The target is aspartate-semialdehyde dehydrogenase from Alteripontixanthobacter maritimus.

Target sequence: MSLCRIALAASALALASACGSDAPSPLERQQRAAQPAPVAQNEVRLSGTGITAGRIGISFSSEREPAQRALTAALGEAQDYDEMPECGSGPMESARYGSGLTVNYQDGKLVGWYLRGPATGITLEGGVALGMTRTSLEQQAGYFPIEGSSLGEEFTVGDAYGGFTDGGAVTALYAGQQCFFR

Starting minibinder: QSSGSLSRVFVPGEDEDEYVVVEKDGIRYSLDRELLERIEAAGVSLEDYQEITPEDFEIILEIFEEELAA

Predicted complex (target, then binder):
């Protein structure tokens, strides 16, 4: 049974009218338009839900092979791979790129990323960047310092991503699963 | 498993061309006008908000990967 349209629609109050169009609703189009846009071929944009490498968007939990291929096309081959069998959530392998991006894989899937300098061609969605001053960082909506972190001056921004400051500036950013020993 | 999904995204403003997003298993491929023309020339018809057959998806990926490797 098709239900009438969402009450949020500003168009006519067409009660009892036929519902169930094959076309997406205005809300669905708005949600699709909010999906991460592609970036330039040799650029990467990071988010709390994944990675956009050139024209390929990769959500966490995506298969490693296509994710790794997309990252290679944007950043070149990974410089190093590290196996971390003792992570609390189970064995993990990471790939480190010359750009300062590290990508974490678990059970053959992309599960997280960690970024430090130089971050050439890499940006984080939402405006926080390496080198941002603590004063500016503290103005970000959802900023939360983690009190007493054994890893250093750690913070989160909402439930999207986290990072570290040192010397009054952002020095690293991360999202998803990490092999941190706290 | 046997198909991917299709969505269209309009870039507002200038006379910039839109791109089409094709997704499978959490991987989203953004197809610009040039790739769309090559895909259609290969016999694959793309329509908004429709499931794509596995055969057609393989053709799309092959063309996309050729562009990526170039």
């Amino acid at each position: 049974m098709s239900l009438c349209r969402i009450a949020l629609a500003a168009s006519a109050l067409a009660l009892a009218s036929a519902c169930g169009s094959d076309a997406p609703s205005p809300l669905e189009r708005q949600q699709r338009a909010a999906q991460p846009a592609p970036v330039a071929q040799n650029e990467v944009r990071l988010s709390g839900t994944g990675i956009t490498a050139g024209r390929i968007g990769i959500s966490f939990s995506s298969e490693r092979e296509p994710a790794q291929r997309a990252l290679t096309a944007a950043l070149g081959e990974a410089q190093d791979y590290d196996e971390m069998p003792e992570c609390g959530s189970g064995p993990m392998e990471s790939a480190r790129y010359g750009s300062g991006l590290t990508v974490n894989y678990q059970d053959g899937k992309l599960v997280g990323w960690y970024l430090r300098g130089p971050a050439t061609g890499i940006t984080l969605e939402g405006g926080v960047a390496l080198g941002m001053t603590r004063t500016s960082l503290e103005q970000q909506a959802g900023y939360f310092p983690i009190e007493g972190s054994s890893l250093g001056e750690e913070f989160t921004v909402g439930d999207a991503y986290g990072g570290f400051t040192d010397g009054g500036a952002v020095t690293a950013l991360y999202a998803g699963q990490q092999c941190f020993f706290r | 498993q046997s198909s991917g999904s299709l969505s269209r995204v309009f870039v507002p403003g200038e006379d910039e061309d839109e791109y089409v997003v094709v997704e499978k298993d959490g991987i989203r491929y953004s197809l610009d006008r040039e790739l769309l023309e090559r895909i259609e020339a290969a016999g694959v018809s793309l329509e908004d908000y429709q499931e794509i057959t596995p055969e057609d998806f393989e053709i799309i990926l092959e063309i996309f990967e050729e562009e990526l490797a170039a």

All structures and effects on binding here are computed predictions, not measurements.

## Trial 1: position 27

What consequence does I27→Q have for binding? Binding is predicted to become much weaker, so the starting design remains the incumbent.

The binder's I27 sits on its third strand, against the target's I58, S62 and P66. With glutamine, no reliable bound arrangement emerges. A polar amide probably suits this largely nonpolar patch poorly.

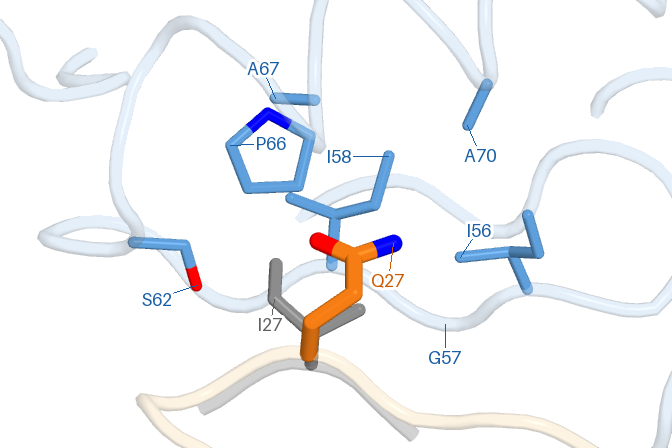
I27→Q overlaid on the earlier pose near target I58, S62 and P66, with the old side chain gray, the new one orange and target residues blue. In every panel, a dashed line is a polar contact in that particular model; the text goes by what most predictions agree on, which may be fewer bonds.

## Trial 2: position 68

Gain, loss or no change from L68→K? A predicted loss, and the incumbent stays.

L68, on the binder's second helix, rests against target A73. Lysine only grazes R55, I56 and A73 in a shifted pose. Alanine offers a charge nothing to pair with, and the target's R55 may repel it.

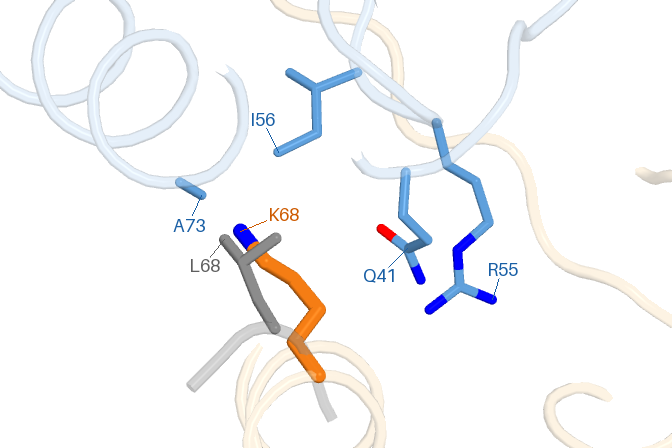
L68→K with target R55, I56 and A73.

## Trial 3: positions 26, 27 and 32

Is binding increased, decreased or unchanged by G26→A, I27→P and D32→V? Sharply decreased, in the prediction, so none is kept.

The binder's G26 makes backbone hydrogen bonds to target S59 and S62, I27 fills the neighboring patch, and D32 forms a salt bridge with target R55. The variant has no convincing pose. Alanine could restrict the loop, proline could disrupt the strand, and valine cannot pair with a charge, but their effects cannot be separated.

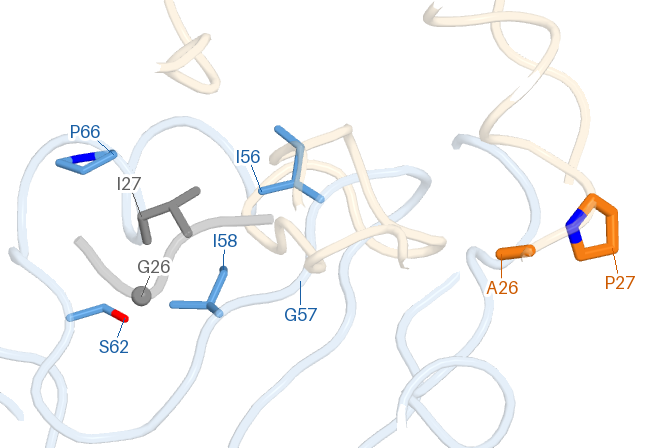
I27→P and G26→A overlaid on the earlier pose near target I58, S62 and P66.

## Trial 4: positions 7, 64 and 65

Do S7→I, F64→W and E65→D help, hurt or make no difference? They are predicted to hurt badly, and the incumbent stands.

The binder's S7 has no stable contact, while F64 lies against target R55 and I56 and E65 pairs with target R69. The variant cannot be placed with confidence. Tryptophan may be too bulky or aspartate too short, though neither is tested alone.

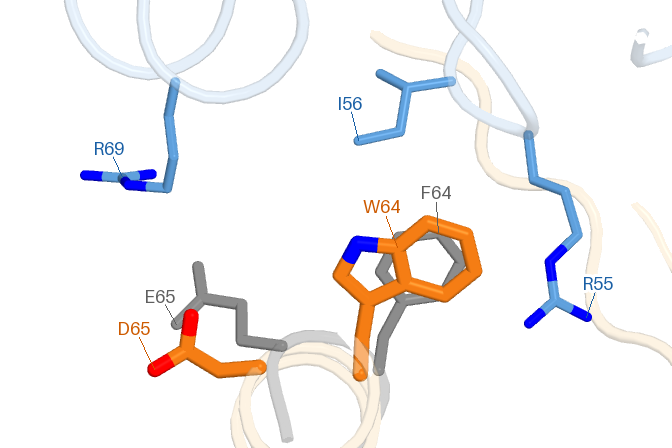
F64→W and E65→D overlaid on the earlier pose near target R55, I56 and R69.

## Trial 5: position 67

What is the expected affinity change for E67→Q? None to speak of is predicted, and the substitution is not adopted.

On the binder's second helix, a salt bridge to target R55 becomes a hydrogen bond as the pose shifts. A neutral polar partner apparently serves about as well here.

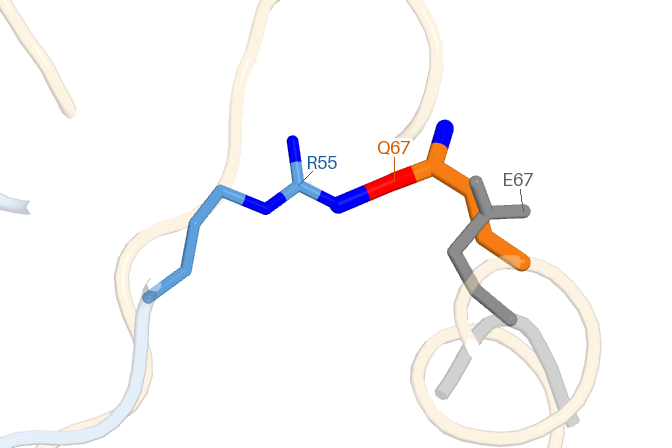
E67→Q with target R55.

## Trial 6: position 27

With I27→S, does the binder hold the target any differently? Yes, its predicted hold is far weaker, so isoleucine stays.

The fit against target I58, S62 and P66 gives way to no dependable pose. Small serine fares like the longer glutamine, suggesting that this position needs nonpolar bulk.

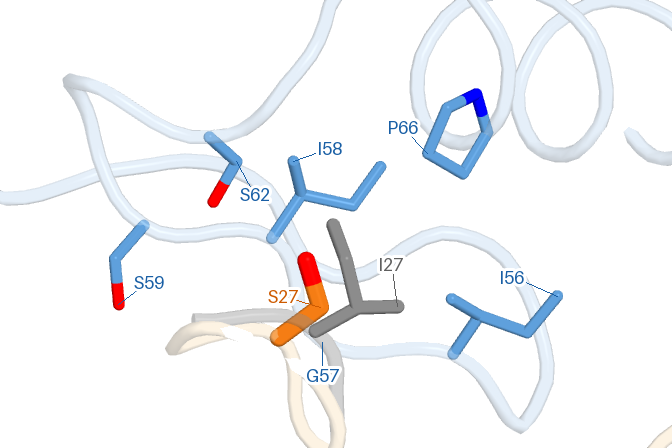
I27→S overlaid on the earlier pose near target I58, S62 and P66.

## Trial 7: position 67

What does E67→D do to binding? Binding is predicted to strengthen, and this variant becomes the incumbent.

The shorter acid keeps the salt bridge to target R55. The pose shifts, and the binder loses both D32's bridge to R55 and L68's contact with target A73. These contacts do not explain the improvement.

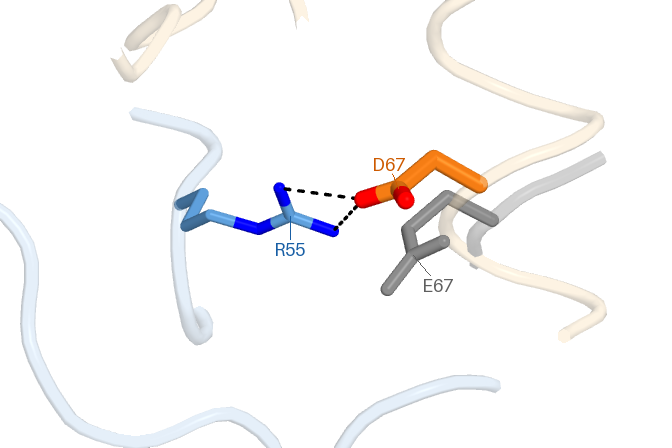
E67→D with target R55.

## Trial 8: positions 8, 19 and 27

Gain, loss or no change from R8→S, Y19→E and I27→L? The prediction is a loss, so all are dropped.

Binder position 8 gives up a hydrogen bond involving the backbone with target R32. Position 19 trades packing on target P38 for a salt bridge to R55. Leucine keeps isoleucine's partners and adds target I56 and A67.

In the shifted pose, the binder's D25 gains contacts with target E63 and P66, but G26 loses its backbone bond to S59, and R28 and S30 lose packing. The new contacts apparently fail to offset the losses, though no single substitution can be blamed.

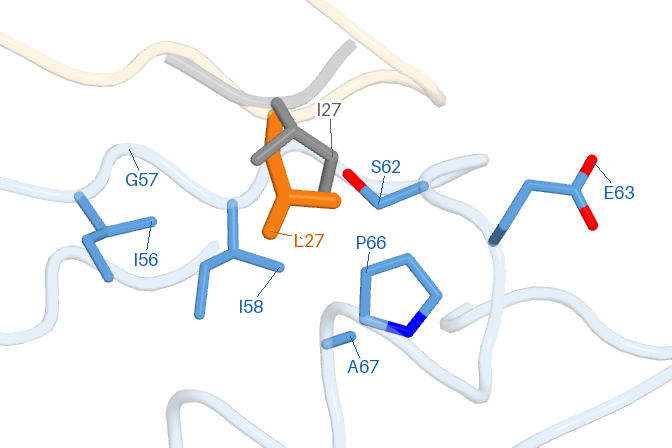
I27→L with target I56, I58, S62, P66 and A67.

## Trial 9: positions 26, 28 and 64

How would you classify binding after G26→N, R28→Y and F64→Y? Essentially unchanged in the prediction, so the incumbent remains.

The binder adopts a different pose. N26 loses glycine's bonds to target S59 and S62 and only brushes R55. Y28 keeps the backbone bond to target G57 and adds one to R55, but loses arginine's bond to S59 and its packing on P36 and G57. Y64 hydrogen-bonds to the backbone of target Q41 and A53, and its packing spreads beyond R55 and I56 as far as A70 and A73. Gains and losses may cancel.

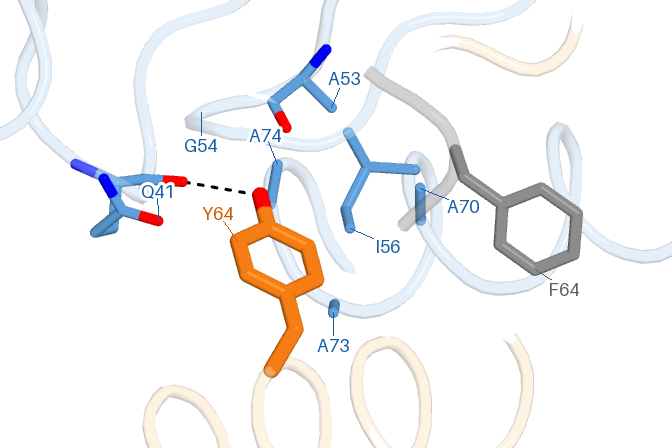
F64→Y near target Q41, A53, I56 and A73, with the old binder overlaid on the new pose.

## Trial 10: position 64

Does F64→L help, hurt or leave binding alone? It is predicted to hurt, and phenylalanine is retained.

The ring covers target R55 and I56, whereas leucine hardly reaches R55. Elsewhere, the binder's D32 and L35 engage R55 and L68 regains target A73, without making up the difference. A ring of about this size seems to fit best, consistent with the tyrosine and tryptophan variants.

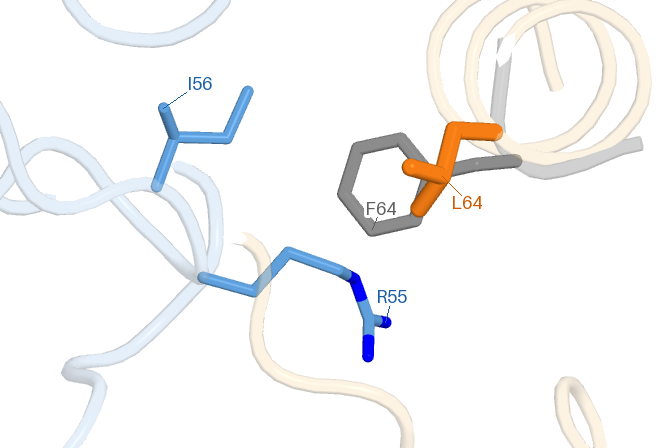
F64→L with target R55 and I56.

## Trial 11: positions 7, 29 and 49

What affinity change is expected from S7→T, Y29→L and Y49→D? A predicted increase, and all three pass into the new incumbent.

Binder position 7 has no lasting target contact either way. On the third strand, L29 packs against target I56 as tyrosine did, a natural pairing of aliphatic side chains. D49 abandons the former tyrosine's contacts with target P24, E28 and R32.

As the pose shifts, the binder's D25 packs and bonds with target E63, and G26 adds a bond to S59. Y19 leaves target P38, while R28 and S30 lose bonds to S59 and R55, respectively. Better seating of the loop may explain the gain, but credit belongs to the set.

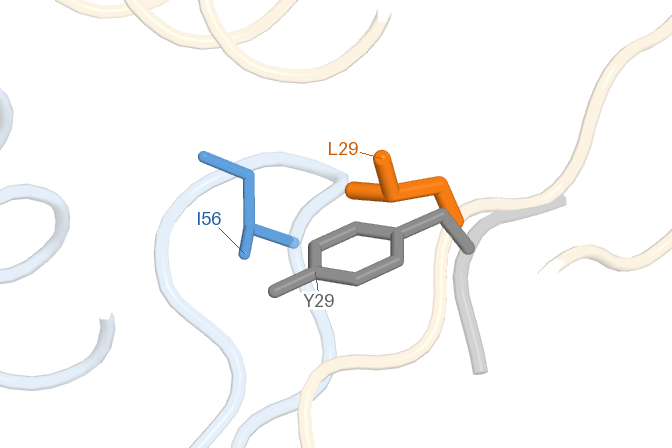
Y29→L near target I56, with the old binder overlaid on the new pose.

## Trial 12: position 32

Does D32→N change the binder's grip? Yes, the modelled grip loosens, and the substitution is rejected.

In the incumbent, this binder loop residue again forms a salt bridge with target R55. Asparagine merely rests against it. Binder S30 gains a backbone bond to R55 and L61 meets target P66 and R69, yet these do not compensate. Since the side chains are similar in size, the lost charge is the likely cause.

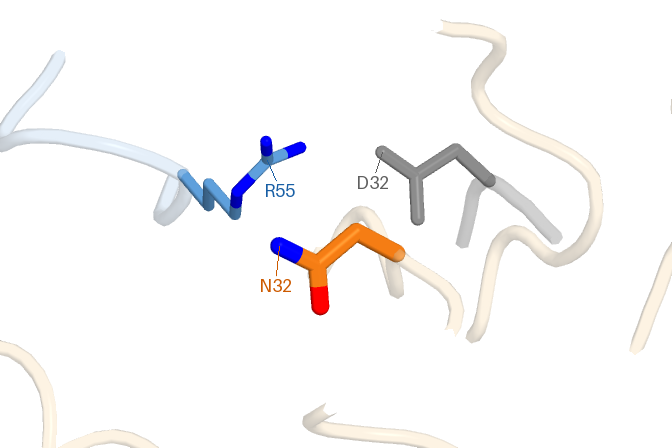
D32→N with target R55.

## Trial 13: position 30

What consequence does S30→E have? No real change in binding is predicted, so the incumbent stays.

This binder strand position now has no consistent target contact, and glutamate only skims target R55. An extra acid seems to add little unless it is placed to form a salt bridge.

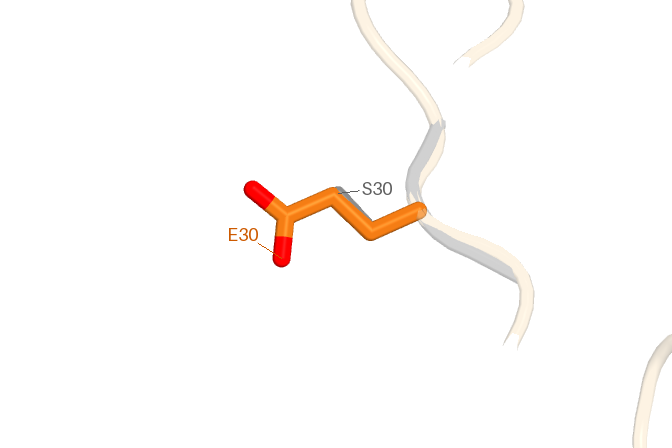
S30→E, with no target residue close enough to be drawn.

## Trial 14: position 68

Gain, loss or no change from L68→V? A large predicted loss, so leucine stays.

The binder's L68 now spans target A53, A73 and A74, while valine reaches only A73. The pose shifts, bringing binder S30 to target R55 and L61 to R69 but costing G26 a bond to S59. Valine is probably too short for this alanine patch, and it also favors a helix less.

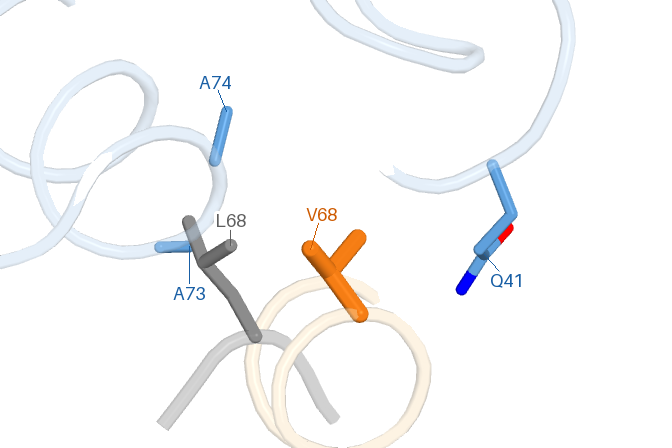
L68→V near target A73 and A74, with the old binder overlaid on the new pose.

## Trial 15: positions 26, 68 and 70

Is binding increased, decreased or unchanged by G26→L, L68→F and A70→D? Greatly decreased, by prediction, and none carries forward.

The binder's G26 bonds to target S59 and S62, L68 covers the alanine patch, and the binder's own A70 has no regular contact. No credible pose is found for the variant. Crowding at 26 or 68 is plausible, but the cause is unresolved.

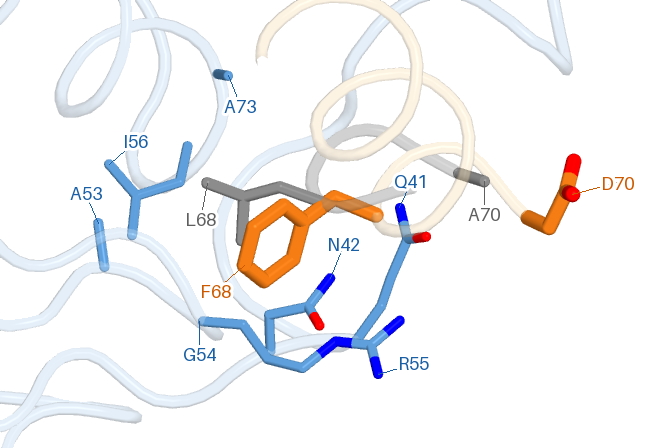
L68→F and A70→D overlaid on the earlier pose near target A53, I56 and A73.

## Trial 16: position 65

Does E65→Y help, hurt or prove neutral? It is predicted to hurt, and the incumbent stands.

The binder's E65 packs against target R69 and forms a salt bridge with it. Tyrosine instead lies against target I56, R69 and A70 and bonds to the P66 backbone. Binder E62 replaces E58 as a partner for R69, and L68 gains target A70. The broader contact apparently cannot replace a well-placed charge.

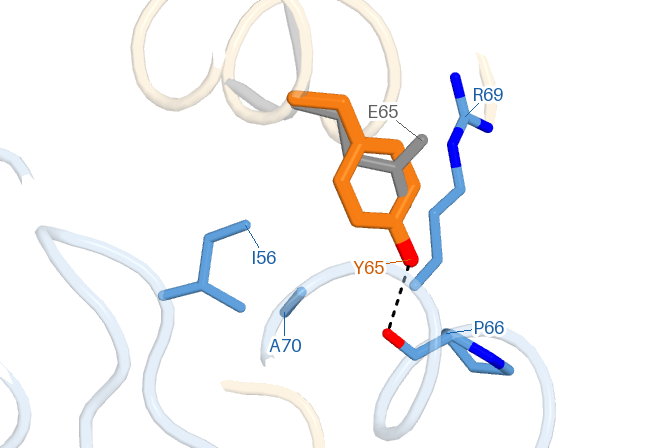
E65→Y near target I56, P66, R69 and A70, with the old binder overlaid on the new pose.

## What the target wants

The best design comes from trial 11 and carries S7→T, Y29→L, Y49→D and E67→D. It is predicted to bind far better than the start, with a confidently modelled interface.

Final sequence: QSSGSLTRVFVPGEDEDEYVVVEKDGIRLSLDRELLERIEAAGVSLEDDQEITPEDFEIILEIFEEDLAA

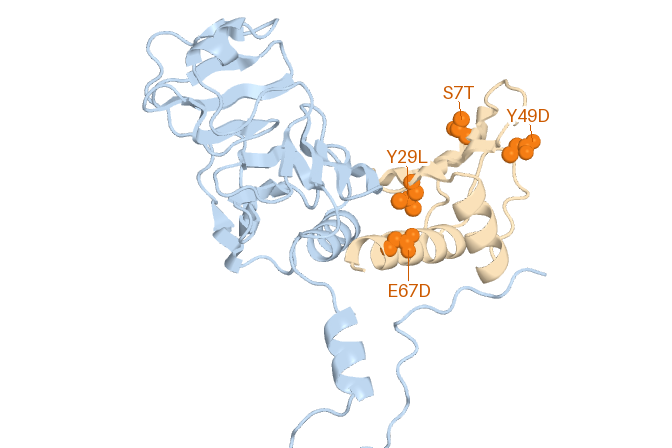
The final complex, with the target pale blue, the binder pale orange and side chains that differ from the start as orange spheres.

The predictions favor a binder loop and strand that follow the target's backbone, with D25 bonding to target E63, G26 to S59 and S62, and R28 to G57. Beside these they favor nonpolar packing: binder I27 on target I58 and P66, L29 and L61 on I56, the F64 ring on R55 and I56, and L68 across A53, A73 and A74.

The target's arginines are best met by acids, with binder D32 facing R55, and E58 and E65 facing R69. Aspartate is favored at binder position 67, although it has no steady contact in the final model.

On the binder, the predictions argue against polar residues at 27, leucine at 64, lysine or valine at 68, and removing the charge at 32 or 65. Extra contacts alone are no guarantee of better predicted binding.